The target is a bacterial PilT protein domain protein.

Target sequence: MSVEAFFDTNVLVYCFEPREPAKQKRALEMIDRALREGTGIVSTQVVQEFLNLATRKFAHAFTGNDLRAFLDSVLAPLCQVFPDANLFRSALEVKDETGYSFYDSLIVAGALRAGCVRLYSEDLQDGRTIRGLRIENPFLV

Starting nanobody, numbered sequentially along the chain: EVQLVESGGGLVQAGESLRLSCAASGSTSRILEMGWYRQPPGKQREGVAAIIKWGGTSYAESVKGRFAISKANAKNTVYLQMNSLRPEDTAVYYCKVLHGDTDYWGQGTQVTVSS

Here is the predicted structure of the unmutated complex.
């Protein structure tokens, strides 16, 4: 199984941001492609961060079972990286190497463990390469 | 290609309800978002409500609590339930569908709300 890309949390968030229609369109297409083709993933950290935001910021956008359905149909199928001590050690090494925060370093470490070639994030440094992982902002023109 | 047909518009009194529907046909497997826009008389088209493929919804502030968007996936049909209608809701309502990276628009259905 070839895993091309890892998604940072804000890619998922843009799926629900109609005030940014170009970014929303791009995010919807990226997530749909990842689900159809099996070429993109997230970690438990991304799932946790998204659910925390969704229950606080998007509560009225998700009625009844909608958030649970999104978890089952989108988040769970994409979630391929689970925490253990080796992941945390890798995150500390990434933190030392990059100067990123611990939680940003953990995102990078998850993508590295999965063997991804790309990490899609709006917030991290576009164009930086870390051990063969290219960080890319998918929303740049 | 995707073709859209809106229905369910009409003339109603303030405080009444209408339900709009929009049926998508053609190549529907990559529909990522379905929604409703409206164009009031003499004004620009504005977003009303949208639903993404996986169930998340959004609403314009002016319609929150009064309008509800839903879809029937087996029929590729989106609905807009419009309750507590006001004269300012009078507009041509357009269905919009995002298919892949392309927006498709319906031909519009008139909703008129009298006092």
């Amino acid at each position: 199984m070839s895993v091309e890309a890892f998604f940072d949390t804000n890619v998922l968030v843009y799926c629900f941001e109609p005030r940014e229609p170009a970014k929303q369109k791009r995010a919807l297409e990226m997530i749909d492609r990842a689900l159809r083709e099996g070429t993109g993933i997230v970690s438990t950290q991304v799932v946790q961060e998204f659910l925390n935001l969704a229950t606080r910021k998007f509560a009225h956008a998700f009625t009844g079972n909608d958030l649970r359905a999104f978890l089952d149909s989108v988040l769970a199928p994409l979630c391929q990286v689970f925490p253990d001590a080796n992941l945390f050690r890798s995150a500390l090494e990434v933190k030392d190497e990059t100067g990123y925060s611990f939680y940003d370093s953990l995102i990078v470490a998850g993508a590295l463990r999965a063997g991804c070639v790309r990490l899609y994030s709006e917030d991290l440094q576009d164009g930086r390469t870390i051990r063969g992982l290219r960080i890319e902002n998918p929303f740049l023109v | 290609e995707v073709q859209l047909v809106e229905s369910g518009g009409g003339l109603v009194q303030a405080g009444e309800s209408l339900r709009l529907s929009c049926a998508a046909s053609g190549s529907t497997s990559r529909i990522l978002e379905m929604g409703w826009y409206r164009q009031p008389p003499g004004k620009q088209r504005e977003g009303v409500a949208a639903i993404i493929k996986w169930g998340g919804t959004s609403y314009a502030e002016s319609v929150k609590g009064r309008f509800a968007i839903s879809k029937a996936n087996a029929k590729n049909t989106v609905y807009l339930q419009m309750n507590s209608l006001r004269p300012e809701d009078t507009a041509v309502y357009y269905c919009k569908v995002l298919h892949g990276d392309t927006d498709y628009w319906g031909q519009g259905t008139q909703v008129t709300v009298s006092s």

All structures and binding outcomes here are predictions drawn from computer models of the interface, and none has been measured.

## Step 1: K53Y

Q: Each step builds on the reference, the best design so far, beginning with the starting nanobody. Its K53, in CDR2, forms a salt bridge with target D32. Is predicted binding worse after K53Y?

A: Yes, much worse, and the model cannot place the variant with confidence. Tyrosine has no positive charge to offer the aspartate, so losing the bridge is the likely cause. K53 stays.

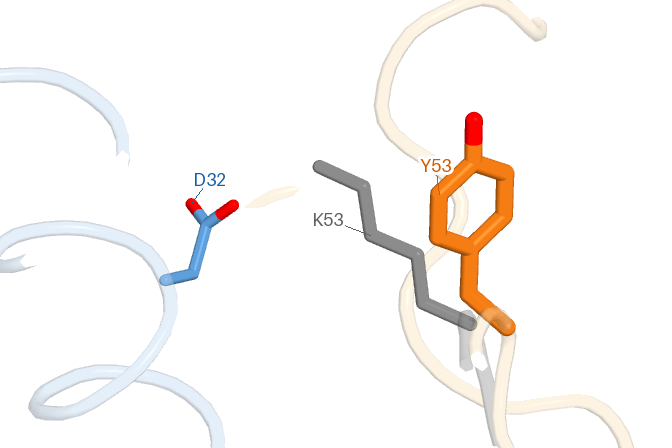
K53Y beside target D32, with the old side chain in gray, the new one in orange and target residues in blue. In every panel, a dashed line is a polar contact in that particular model; the description keeps to bonds found in a majority of the models.

## Step 2: G55E

Q: Binder G55, in CDR2, only grazes target A61 and D66. Good or bad for predicted binding: G55E?

A: Very bad, with no reliable pose. Glycine takes little room and allows backbone angles that other residues resist, and the loop may need either property. The change is dropped.

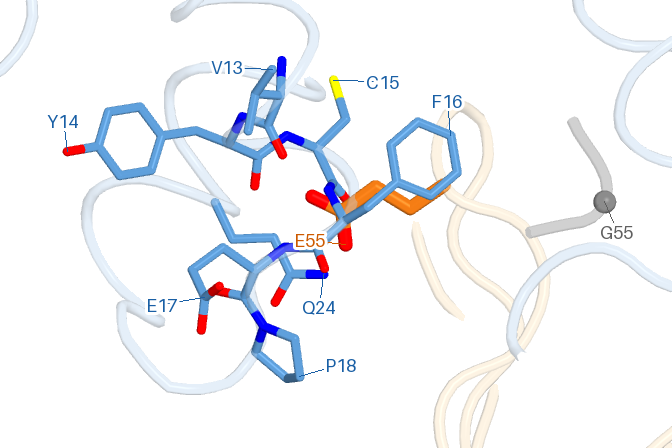
G55E laid onto the earlier design's pose, near target residues including F16, E17, P18 and Q24.

## Step 3: L32F

Q: Binder L32, in CDR1, rests against L28, E29 and D32 on a target helix. What's the predicted binding outcome of L32F?

A: A large reduction, and the binding position becomes uncertain. A flat, rigid ring probably fits this surface less well than branched leucine, which stays.

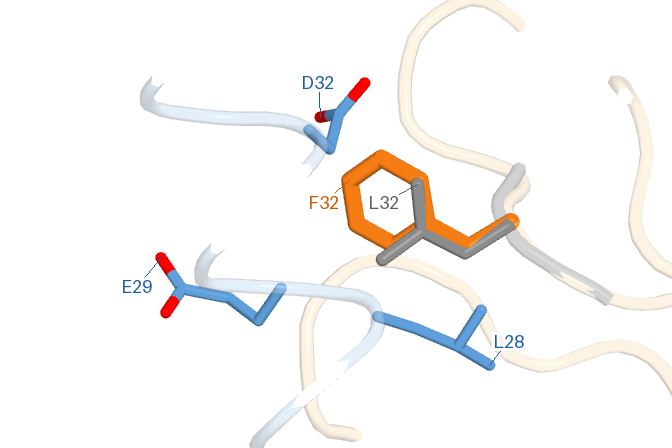
L32F laid onto the earlier design's pose, with target L28, E29 and D32.

## Step 4: R30T/G55A

Q: Binder R30, in CDR1, lies near the target's R36, another positive charge, while G55 makes only glancing contact. Is R30T/G55A expected to bind worse than the reference?

A: Yes, far worse, and no convincing complex emerges. Trouble with even alanine would fit a need for glycine at 55, but the two changes cannot be separated. Neither is kept.

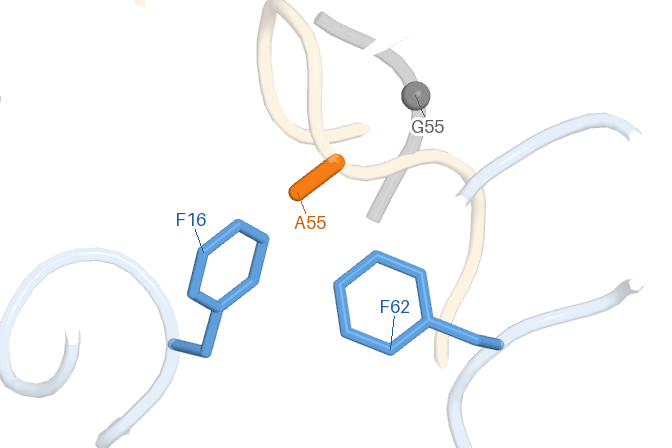
G55A with target F16 and F62.

## Step 5: R30H

Q: This time binder R30, the neighbor of target R36, changes alone. Good or bad for modelled binding: R30H?

A: Bad, and the pose is unreliable. Mostly neutral histidine should ease the repulsion between the arginines, so the contacts don't explain this result. R30 stays.

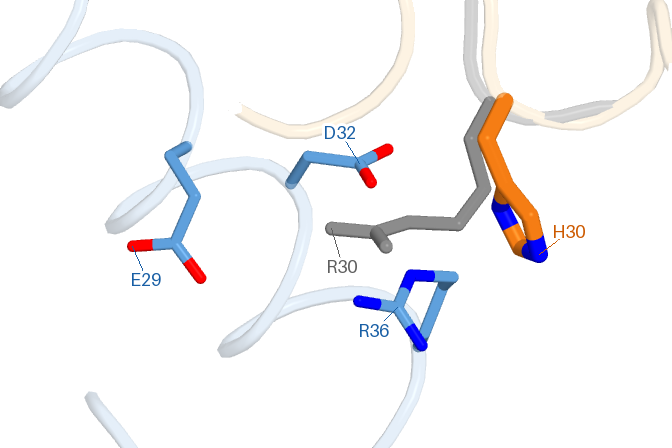
R30H with target E29, D32 and R36.

## Step 6: S58D/L98W

Q: Binder S58, in CDR2, touches target P18, and L98, in CDR3, leans on target K25. What's the expected binding outcome of S58D/L98W?

A: A reduction, with no dependable placement. A charge beside the nonpolar proline could be costly, as could a bulky ring at 98. Either may be responsible, and both are discarded.

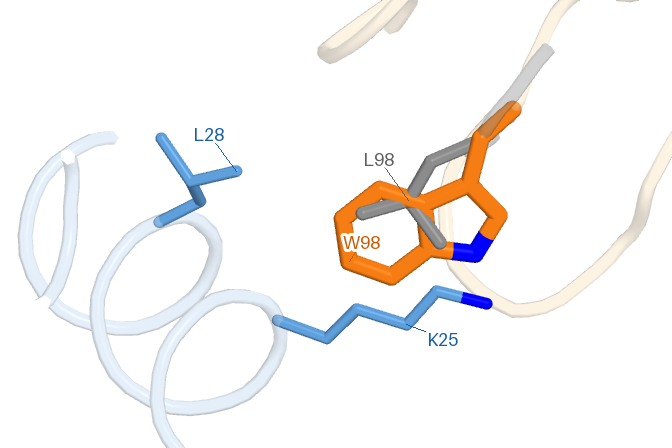
L98W with target K25 and L28.

## Step 7: L32H/W54Y

Q: Binder L32 lies against target L28, E29 and D32. Binder W54, in CDR2, covers a mostly hydrophobic patch formed by target L28, I31, D32, L35, F70 and V74. Does L32H/W54Y bind worse than the reference in the model?

A: Yes, by a wide margin, and its docking is uncertain. Tyrosine would probably cover less of the patch, and histidine puts another ring at 32, though the blame can't be divided. The reference stands.

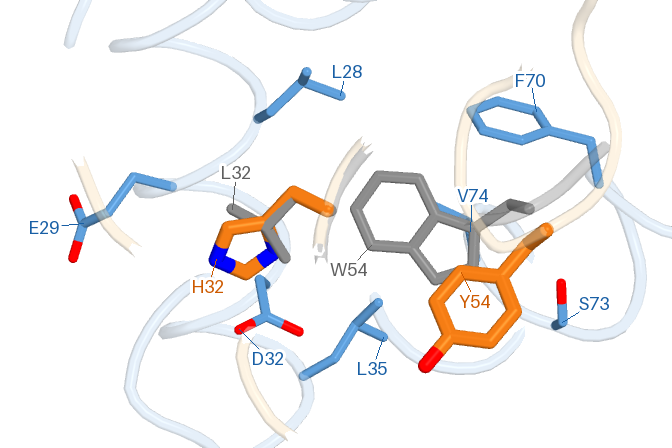
W54Y and L32H laid onto the earlier design's pose, with target residues including L28, D32, L35, F70 and V74.

## Step 8: G56Y

Q: Binder G56, in CDR2, just brushes target F16, A61 and F62. Good or bad for predicted binding: G56Y?

A: Good. Y56 now nestles against those same residues, although binder T57 loses its backbone-to-backbone hydrogen bond with target A61. The ring appears to fill vacant hydrophobic space, which more than repays the lost bond. This becomes the reference.

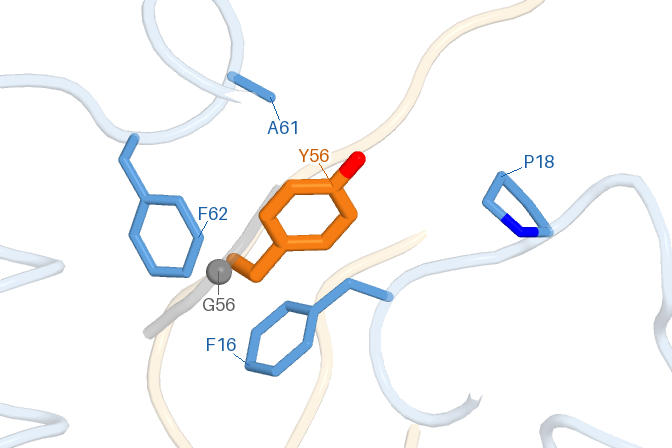
G56Y with target F16, P18, A61 and F62.

## Step 9: Y56W/D101S

Q: Binder Y56 sits against target F16, A61 and F62, while D101, in CDR3, hardly reaches target K25. What's the computed binding outcome of Y56W/D101S?

A: An improvement. W56 keeps the tyrosine's contacts, extends to target P18 and hydrogen bonds to the backbone of target A61. S101 still only skims K25. Tryptophan's broader ring and its NH donor offer a plausible explanation, but the serine's share is unknown. Both changes enter the reference.

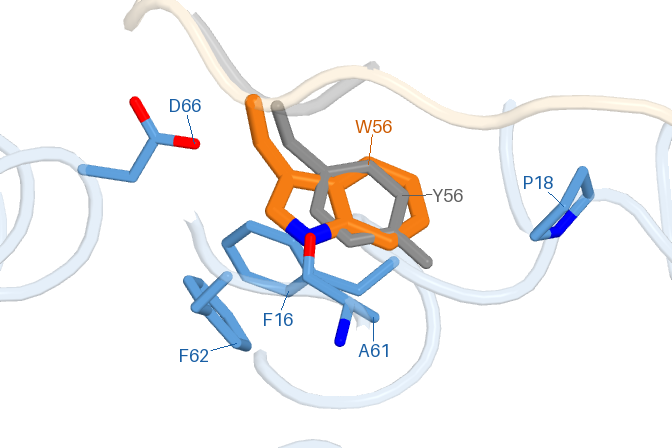
Y56W with target F16, P18, A61, F62 and D66.

## Step 10: D103Y

Q: Binder D103, in CDR3, makes a salt bridge with target K25. Is predicted binding worse after D103Y than for the reference?

A: No, it is about the same. Y103 lies against K25, and binder W54 loses contact with target D32. Lysine's long hydrocarbon stem can support a ring, so packing may make up for the missing bridge. With no clear gain, D103 stays.

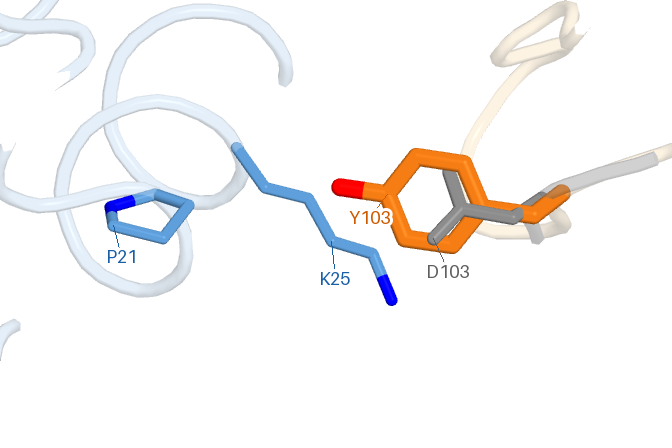
D103Y with target P21 and K25.

## Step 11: W56V/S101R

Q: Binder W56 contacts target F16, P18, A61 and F62, including a hydrogen bond to the A61 backbone, and S101 sits at the edge of target K25. Good or bad for expected binding: W56V/S101R?

A: Very bad, and the model finds no pose it trusts. Valine lacks tryptophan's reach and side-chain donor, while arginine brings positive charge toward K25. Either could hurt, and neither carries forward.

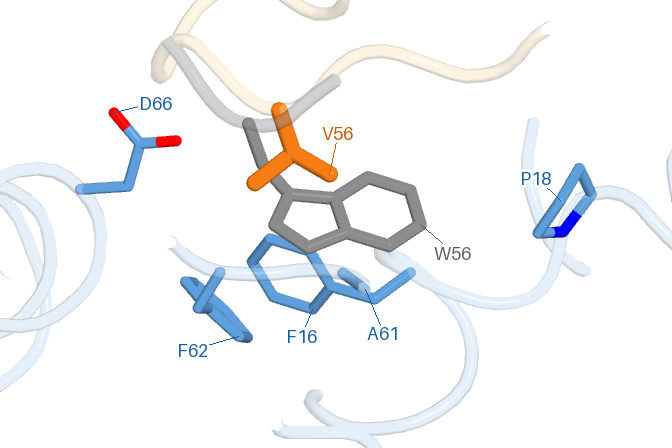
W56V with target F16, P18, A61, F62 and D66.

## Step 12: L98Y

Q: Binder L98 rests on target K25. What's the predicted binding outcome of L98Y?

A: A large reduction. Y98 touches both K25 and E29 on the target, but the binder's K96 now sits close to K25, positive against positive. A large ring here may push the interface into a less favorable arrangement, which would also fit the tryptophan in step 6. L98 stays.

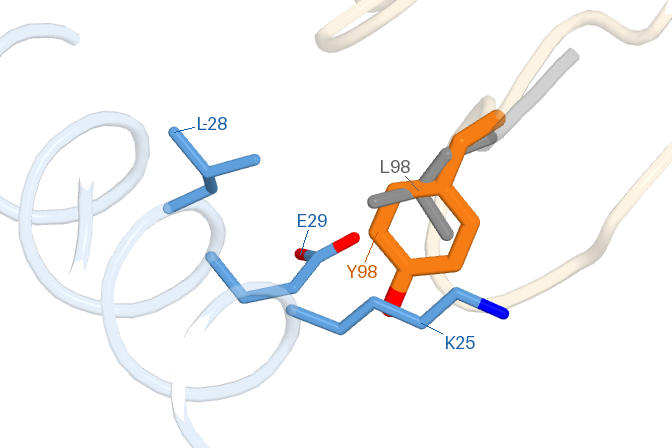
L98Y with target K25, L28 and E29.

## Step 13: L32G

Q: Binder L32 still packs against target L28, E29 and D32. Is L32G modelled to bind worse than the reference?

A: Yes, far worse, with no well-supported pose. Glycine removes the side chain that did the packing. Together with the phenylalanine and histidine variants, this suggests the site needs leucine's size and shape. The change is set aside.

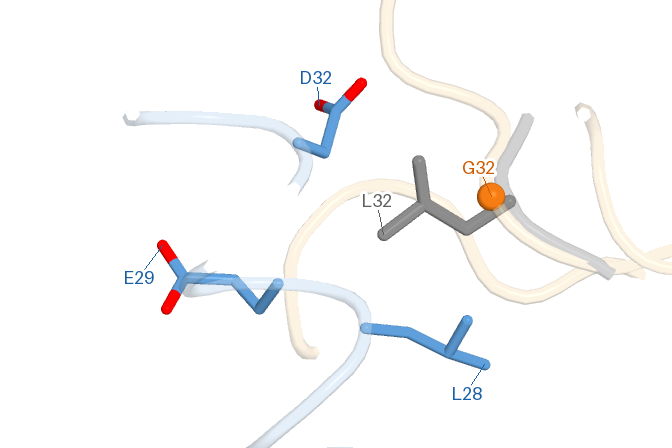
L32G with target L28, E29 and D32.

## Step 14: R30G/K53S

Q: Binder R30 is near target R36, and binder K53 pairs with target D32. Good or bad for computed binding: R30G/K53S?

A: Very bad, and the complex is poorly defined. Serine cannot form the salt bridge, echoing step 1. Replacing R30 alone also lowered predicted binding, so both changes may contribute. The reference is unchanged.

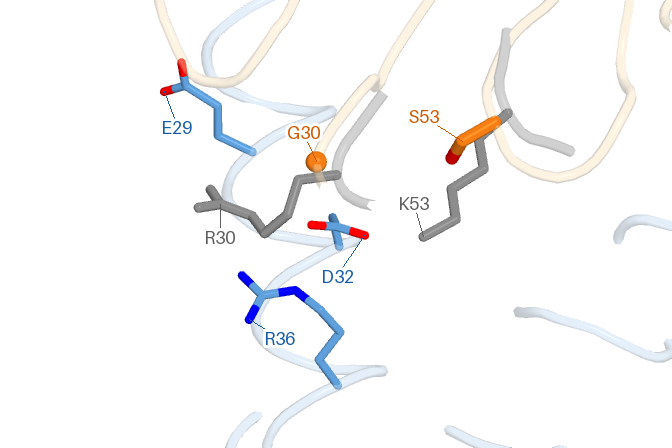
R30G and K53S with target E29, D32 and R36.

## Step 15: E33K

Q: Binder E33, in CDR1, hydrogen bonded to target Q24 in the starting design, but in the reference it makes only faint contact with Q24 and L28. What's the predicted binding outcome of E33K?

A: An improvement. K33 hydrogen bonds to Q24 and packs against both Q24 and L28. Lysine seems to suit this mixed surface, with a long nonpolar stem for the leucine and an amino tip for the glutamine. This becomes the reference.

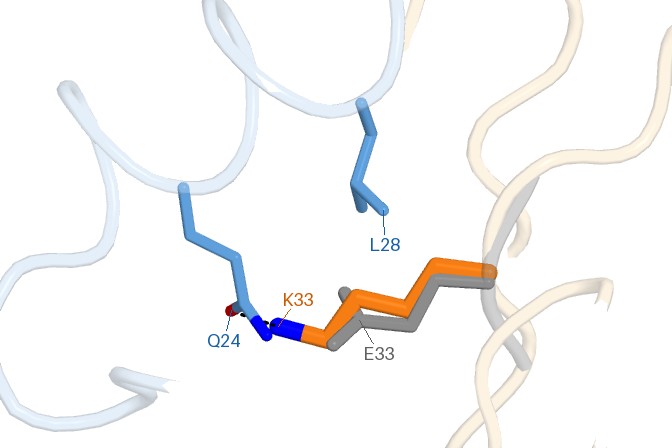
E33K with target Q24 and L28.

## What the target wants

The best design carries E33K/G56W/D101S and is predicted to bind far better than the starting nanobody, with a confidently modelled interface.

Final sequence: EVQLVESGGGLVQAGESLRLSCAASGSTSRILKMGWYRQPPGKQREGVAAIIKWGWTSYAESVKGRFAISKANAKNTVYLQMNSLRPEDTAVYYCKVLHGSTDYWGQGTQVTVSS

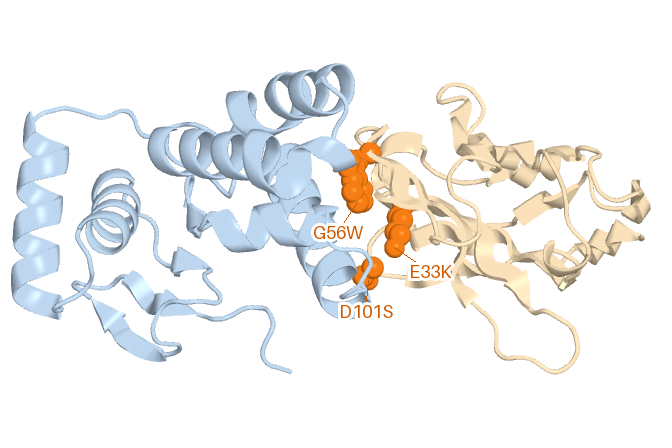
The whole final complex, with the target in pale blue, the binder in pale orange and side chains that differ from the start as orange spheres.

The predictions favor a hydrophobic core built on CDR2. Binder W54 covers the target patch around I31, L35, F70 and V74, and I52, never varied, sits against target F16 and L28. Position 56 favors a large aromatic facing target F16, P18, A61 and F62, with tryptophan also supplying a hydrogen bond to the A61 backbone.

Around that core, the models favor lysine at binder position 53 for the salt bridge to target D32, lysine at 33 for target Q24 and L28, and leucine at 32 and 98. Target K25 accepts either aspartate or tyrosine at binder position 103. In the final model it also hydrogen bonds to the backbone of binder S101, though serine was never tested alone.

The predictions argue against removing the charge at binder position 53, putting rings at 32 or 98, stripping the side chain from 32, or replacing G55. They also favor keeping binder R30, despite the like charge of target R36 nearby. Shrinking W54 or W56 looks risky too, although the evidence for that comes from paired changes.